Mutating a helical minibinder against a Paracoccaceae histidine phosphatase

The binder covered a surface made mostly of loops, with an exposed tryptophan and prolines among charged side chains, on a histidine phosphatase family protein from Paracoccaceae. Every structure and effect described here was predicted, and none comes from a binding measurement.

Target sequence, possibly one domain of the protein: MRRLILMRHAKSSWSDPEQRDLDRPLNRRGRRGAGLIGRWLKSKGYEPDHALVSNARRAQETWSRVVEKIGGTPTTYVTELYQADTAAILAAVQRAPDVAQLLVLGHQPGIGSFARFILASPPEDAAFEKFPTGATAVIDFDAATWSEVALGSGRLHDFVVPRALE

Starting binder, 80 residues: QLTAEELLAALRAERRSERDRIGRRLAAVVRRFIDENDLGGAEEMEQNPAFVPLEDAADEFLDRAYREIDKRLQRRLRRQ

A model of the two together, with the target as the first chain:
Amino acid sequence: MRRLILMRHAKSSWSDPEQRDLDRPLNRRGRRGAGLIGRWLKSKGYEPDHALVSNARRAQETWSRVVEKIGGTPTTYVTELYQADTAAILAAVQRAPDVAQLLVLGHQPGIGSFARFILASPPEDAAFEKFPTGATAVIDFDAATWSEVALGSGRLHDFVVPRALE
Amino acid sequence: QLTAEELLAALRAERRSERDRIGRRLAAVVRRFIDENDLGGAEEMEQNPAFVPLEDAADEFLDRAYREIDKRLQRRLRRQ
């Protein structure tokens, strides 16, 4: 069995119009939300063995706050995950280290589209369809390696948004 | 002559550039509104819960704009 923890970065700042999108940081609500998700992951035992994280600042800051709760985790920062579409996210997953629990942290609309298409039976749930900042899906696969994972092959095990943890 | 992979990478880079431009313009509109109404600086904006609706509106607009950019990219890829 392989488990994917799929996460959208937390809320980001709009306060500096001179920043590149790549450099846009979290805002205060985003920092708190990432911490809530980190505590939730820890409490559930959803502790990844490796993380693939977009190189965007807001993704790195989200991951930093999660790591504060779950502990040090081998991490690869992946340029191709920055605002990636479904195909790019799938490629990153299929090339991941062959660990039991993998985390992928990315951006909308690609991350939410990937979440819907990777599931055999995506839920009819408004929060899942929106996949707001900080949304986190835990998805199980009957796969021996990550390279075997295909669209439509996952089962949704758990899903949370930061607002539900406030 | 570009390979299919090089073409796809170039189109994805163009998408990222368009998203960046829209994001920066949106941030400028938000900042201008704050300045014109004497609502404080960037740090005060992040600490004041009265700005939560403005931040949420900006996020919602960007999500919709990003989806439209993705539709345009998908249409261009189908033509290739």

Each round tested a mutation on the reference, meaning the best design so far. Target residues are labelled as such, and all others belong to the binder.

Round 1 tried R67M in helix 3, where the arginine rested against target P109. The model said this left the interface intact, so the reference stayed. Methionine only grazed the proline, while E55 gained a hydrogen bond to target N27. The arginine's contact seemed dispensable.

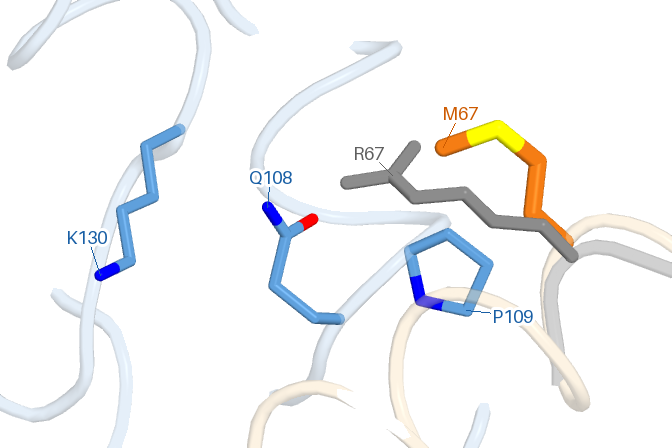
R67M beside target Q108, P109 and K130, with the old side chain gray, the new one orange and target residues blue. Each close-up shows one of several predicted models, with close polar atoms joined by dashes; the discussion ignores those that don't recur across predictions.

A28R lengthened a helix 1 alanine that just brushed target P17. Under this mutation, predicted binding was about the same, and it was not kept. The arginine packed on target P17 and R19 on target P109, but R15 lost its salt bridge to target D85, so the changes may have cancelled.

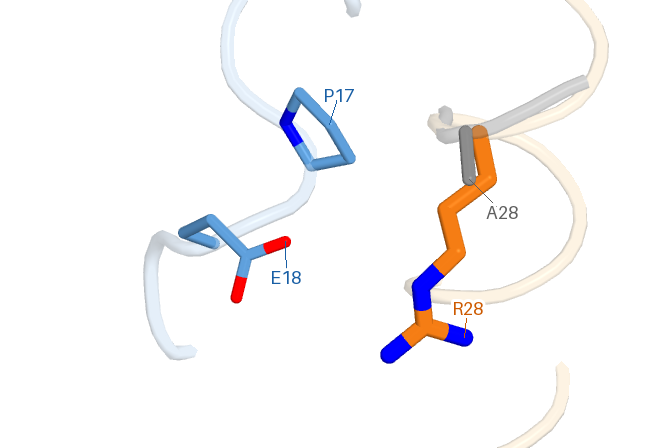
A28R beside target P17 and E18.

A28S put a small polar residue at the same spot by target P17. Following the change, the modelled complex was about equally stable, and alanine stayed. Serine hardly reached the proline either, and R67 slipped off target P109. Position 28 looked peripheral.

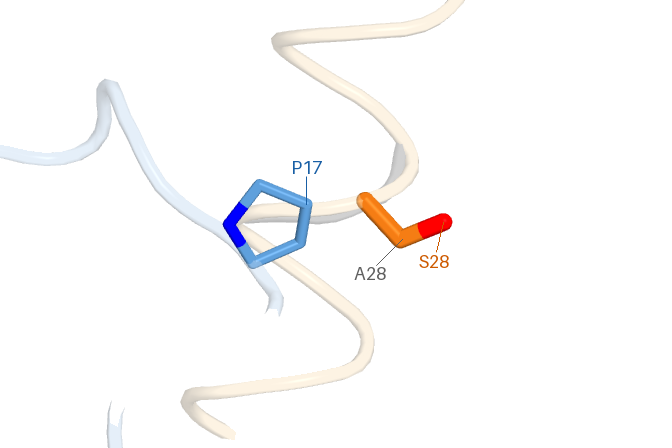
A28S beside target P17.

R31Y replaced a helix 1 arginine that hydrogen-bonded to the backbone of target S15. The model said it weakened the interface, and it was dropped. No reliable pose emerged, but a rigid ring plausibly could not reproduce the reach of a flexible arginine.

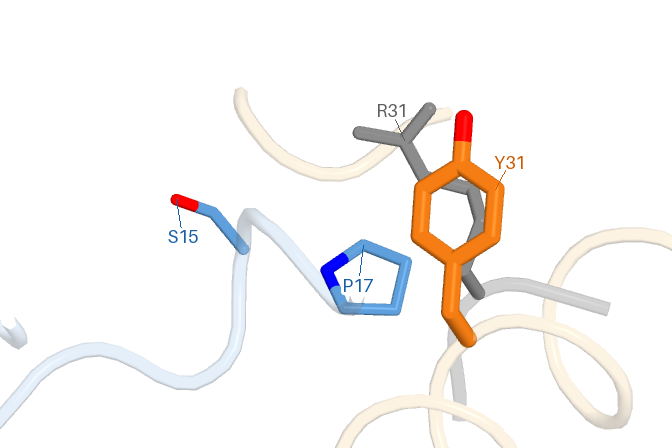
R31Y beside target S15 and P17.

Y66E removed a helix 3 tyrosine that hydrogen-bonded to target Q83 and lay against target P109. Predicted binding was worse, so the reference stood. The binder's placement was uncertain. A negative charge near target D21 may have been unwelcome, though this round could not separate that from losing the ring.

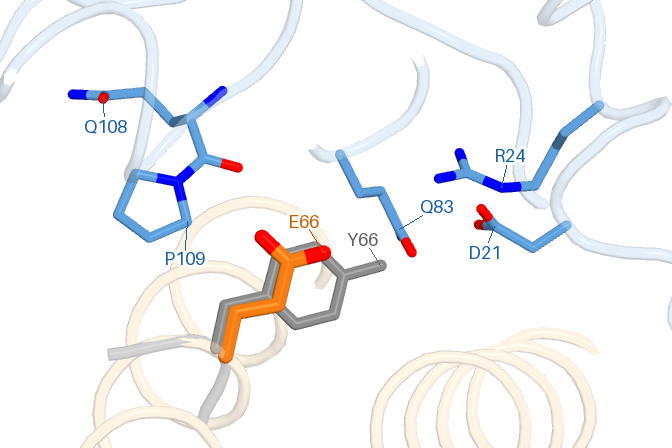
Y66E beside target D21, R24, Q83, Q108 and P109.

N48L changed a loop asparagine with no lasting target contact. The complex was predicted to be far less stable, and the mutation was discarded. There was no trustworthy pose, and contacts do not explain the loss. Asparagine often supports turns, so the binder's own shape may have suffered.

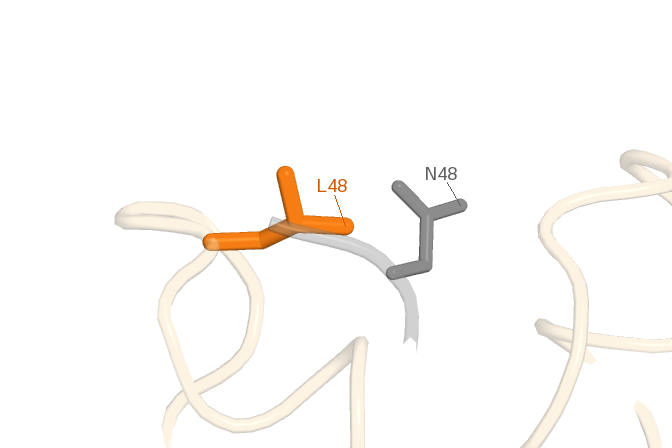
N48L laid onto the earlier design's pose, with no target residue close enough to draw.

D59F replaced a helix 3 aspartate that formed a salt bridge with target K11 and a hydrogen bond with target W14. The model said the interface weakened, so aspartate stayed. The variant had no convincing pose. Phenylalanine can make neither interaction, which probably outweighed any benefit of a ring near the tryptophan.

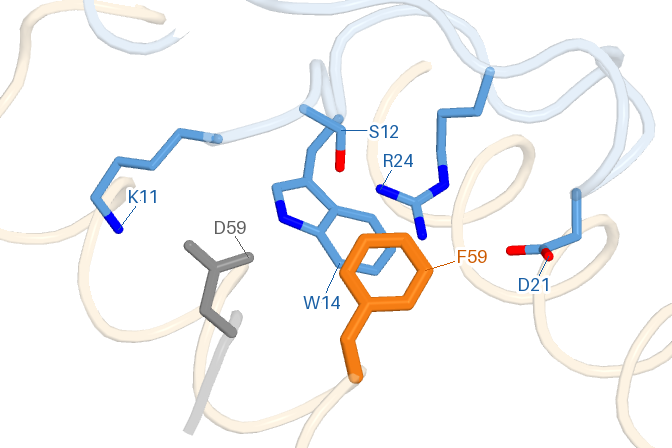
D59F laid onto the earlier design's pose, beside target K11, S12, W14, D21 and R24.

Y66G removed the side chain that met target Q83 and P109 altogether. Under Y66G, predicted binding was better, and this became the reference. Glycine scarcely touched the proline, and R15 lost its salt bridge to target D85. However, R19 gained a hydrogen bond to the backbone of target Q108, and E55 packed on target W14 and hydrogen-bonded to target N27. Removing bulk may have let the binder settle differently, which suggests that Y66E suffered from the glutamate itself.

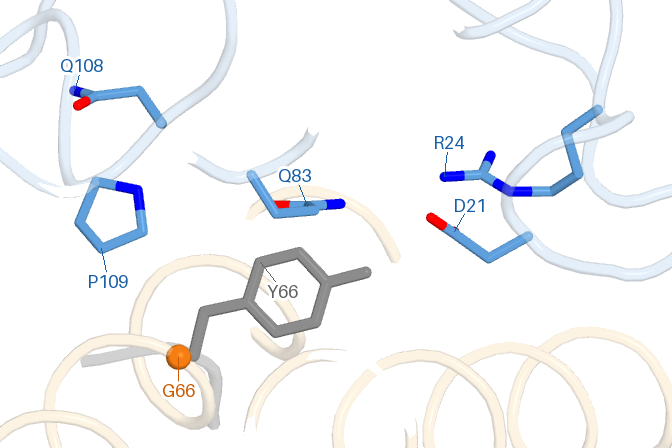
Y66G beside target D21, R24, Q83, Q108 and P109.

D63H altered the helix 3 aspartate paired with target R8. Following it, the modelled complex was much less stable, and it was set aside. No dependable pose was found. A mostly neutral histidine would be a poor partner for that arginine.

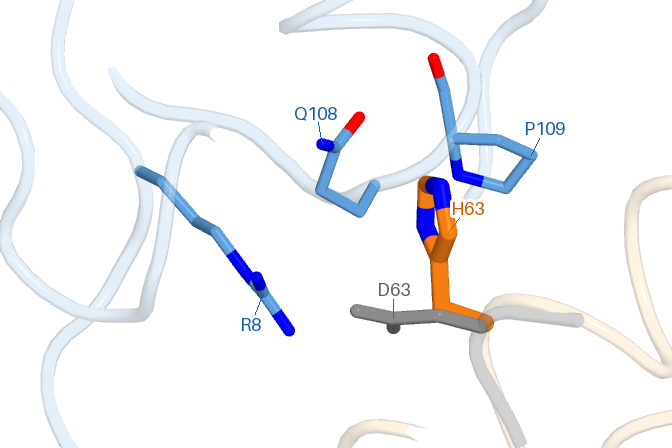
D63H laid onto the earlier design's pose, beside target R8, Q108 and P109.

G23I added a side chain in helix 1, where glycine made only glancing contact with target W14. The model said this greatly strengthened the interface, and the reference now carried Y66G/G23I. Isoleucine packed on target W14 and D21. V30 also met target P17, R31 formed a salt bridge with target E18, and R15 packed on target D85. In exchange, R16 left target Y82, and R19 left target Q83 and Q108. Filling a gap beside the tryptophan was the likely gain, perhaps helped by a steadier helix.

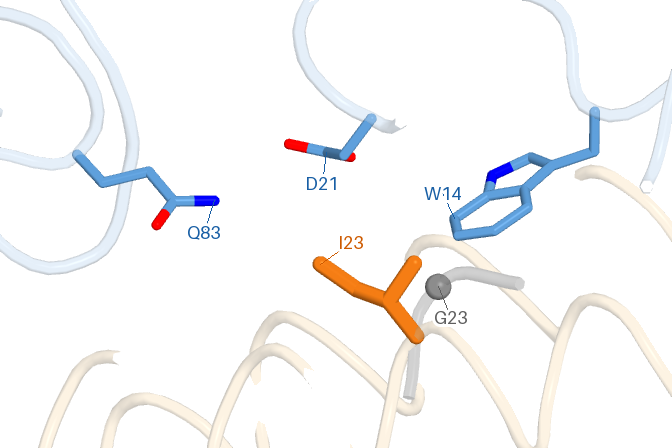
G23I beside target W14, D21 and Q83.

L62V shortened a helix 3 leucine lying on target W14. Predicted binding was worse, so leucine stayed. Valine still reached the tryptophan, but I23 no longer did, suggesting that these side chains had to fit around the ring together.

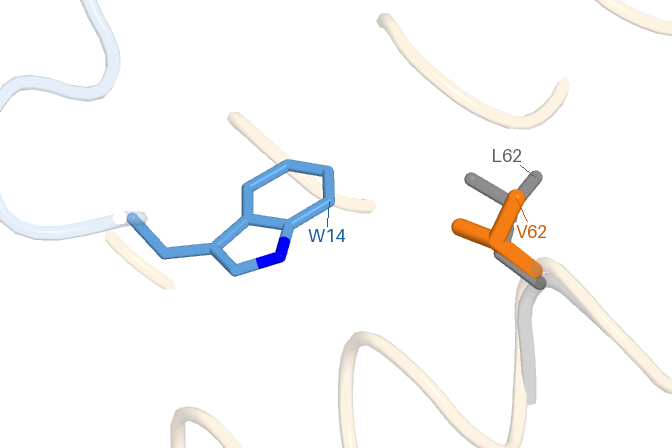
L62V beside target W14.

D56W replaced a helix 3 aspartate that bridged target K11 and R29. The complex was predicted to be far less stable, and the reference was unchanged. The pose was unresolved, but a bulky neutral ring would forfeit the charge pairing and might crowd the site.

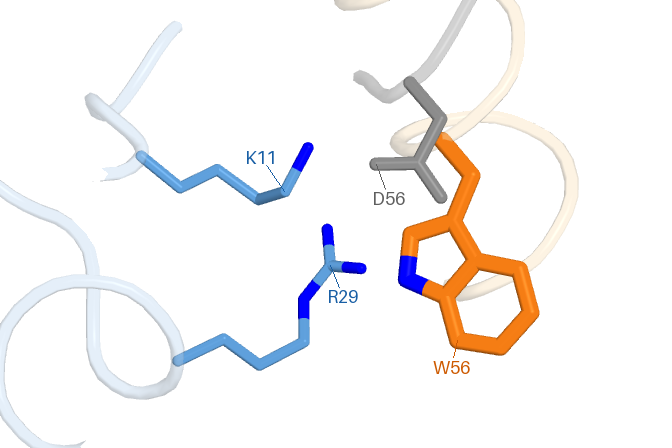
D56W laid onto the earlier design's pose, beside target K11 and R29.

A58G removed a helix 3 methyl group that sat against target W14. The model said this weakened the interface sharply, and it was rejected. With no reliable pose to inspect, my guess is that glycine both left a hole and loosened the helix.

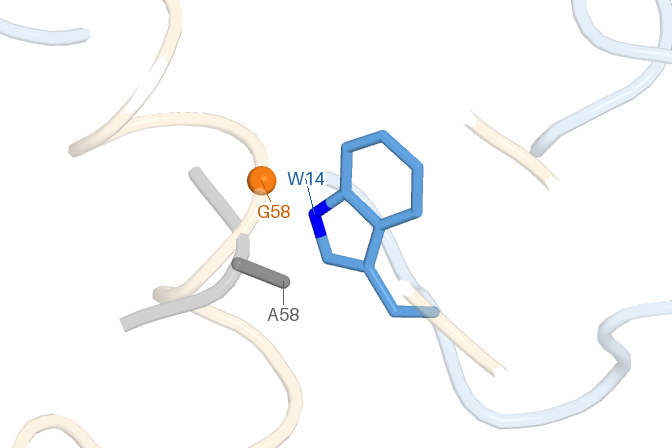
A58G beside target W14.

A27Q extended a helix 1 alanine that packed on target P17. Under A27Q, predicted binding was essentially unaffected, and the reference stood. Glutamine kept that packing and hydrogen-bonded to the backbone of target P17 and Q19, while R31 also bonded to the target P17 backbone. Such bonds may barely repay the cost of displacing water.

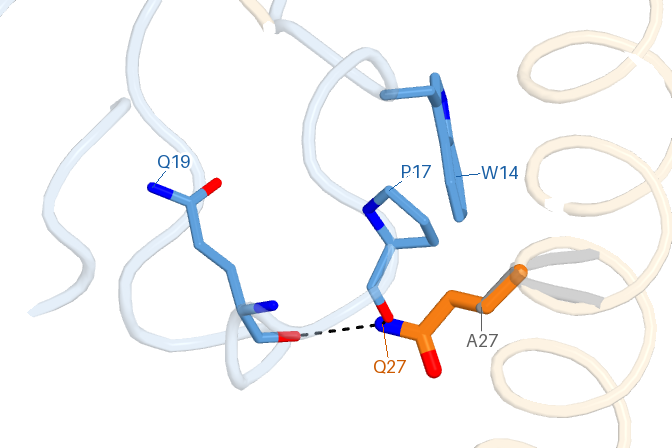
A27Q beside target W14, P17 and Q19.

R67N revisited an arginine that by now only skimmed target Q108, P109 and K130. The modelled complex was about as stable as before, and the change was not adopted. Asparagine just brushed target P109. As with methionine, little seemed to depend on this side chain.

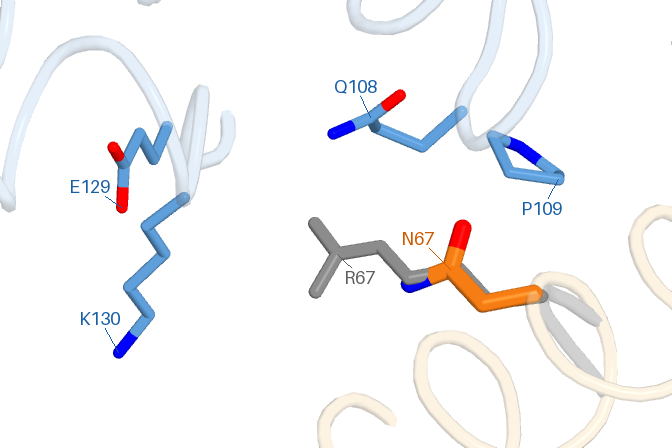
R67N beside target Q108, P109, E129 and K130.

D70E lengthened a helix 3 aspartate at the fringe of target P109. The model said it weakened the interface, so aspartate stayed. Glutamate packed on the proline, but E55 lost contact with target S13. The longer side chain may have nudged the helix, though these contacts explain little.

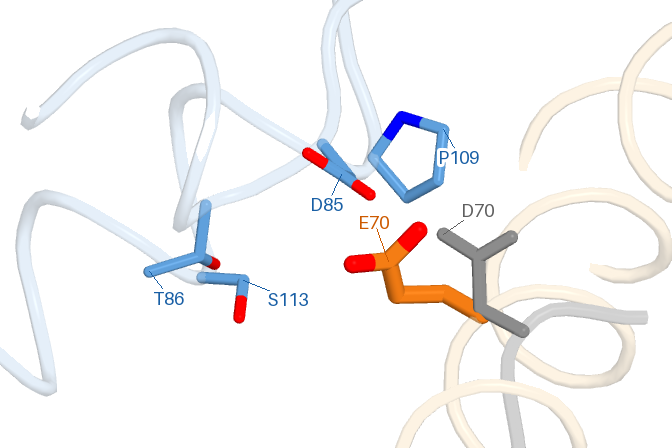
D70E beside target D85, T86, P109 and S113.

E55Y replaced a well-connected helix 3 glutamate. It packed on target S13 and W14, hydrogen-bonded to target N27 and the target W14 backbone, and formed a salt bridge with target R29. Under E55Y, predicted binding was far worse, and it was not kept. Tyrosine retained only the tryptophan packing, and F51 came off target W14 and S15. R19 regained the target Q108 backbone and A42 met target S15, apparently too little to replace the polar network.

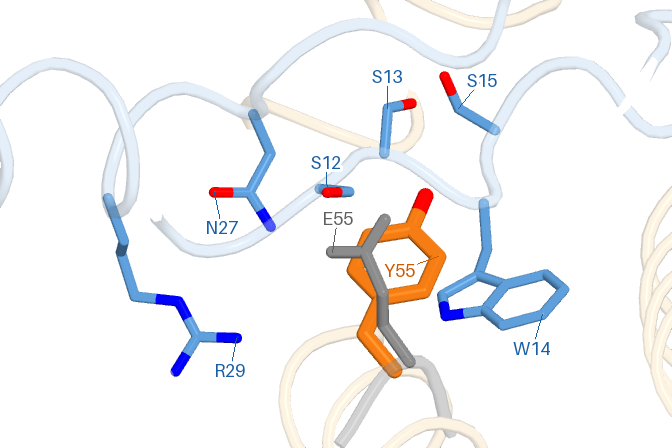
E55Y beside target S12, S13, W14, S15, N27 and R29.

The best design overall was Y66G/G23I, predicted to bind far better than the start, with a confidently modelled interface.

Final binder: QLTAEELLAALRAERRSERDRIIRRLAAVVRRFIDENDLGGAEEMEQNPAFVPLEDAADEFLDRAGREIDKRLQRRLRRQ

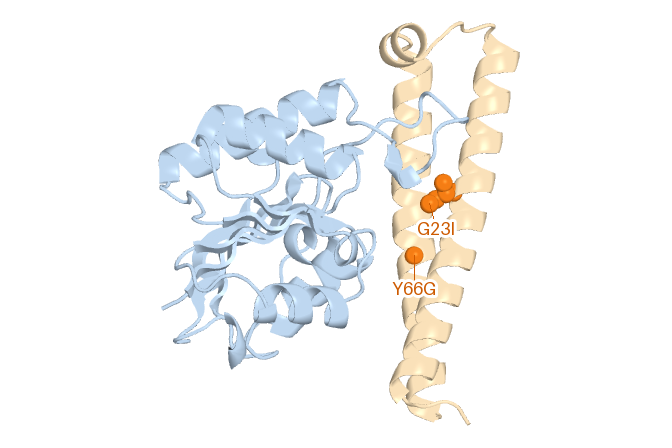
The final complex, with the target pale blue, the binder pale orange and the side chains that differ from the start as orange spheres.

The predictions favored a close hydrophobic fit around target W14, supplied by I23, L26, V30, F51, A58 and L62. Isoleucine beat glycine at 23, and shrinking 58 or 62 was costly. They also favored acidic residues along helix 3: E55 for target R29 and N27, D56 for target K11 and R29, D59 for target W14, and D63 for target R8. An aromatic replacement fared worse at each. R31 was preferred to tyrosine beside target P17 and E18, while R12 and R15 met target D85 and Q83 but were never varied.

Near target P109, the predictions favored glycine over tyrosine or glutamate at 66, and aspartate over glutamate at 70. Positions 27, 28 and 67 tolerated the substitutions tried without a clear gain. The changes to avoid were trimming the hydrophobic contacts on target W14, trading the helix 3 acids for rings, and putting leucine in place of loop residue N48.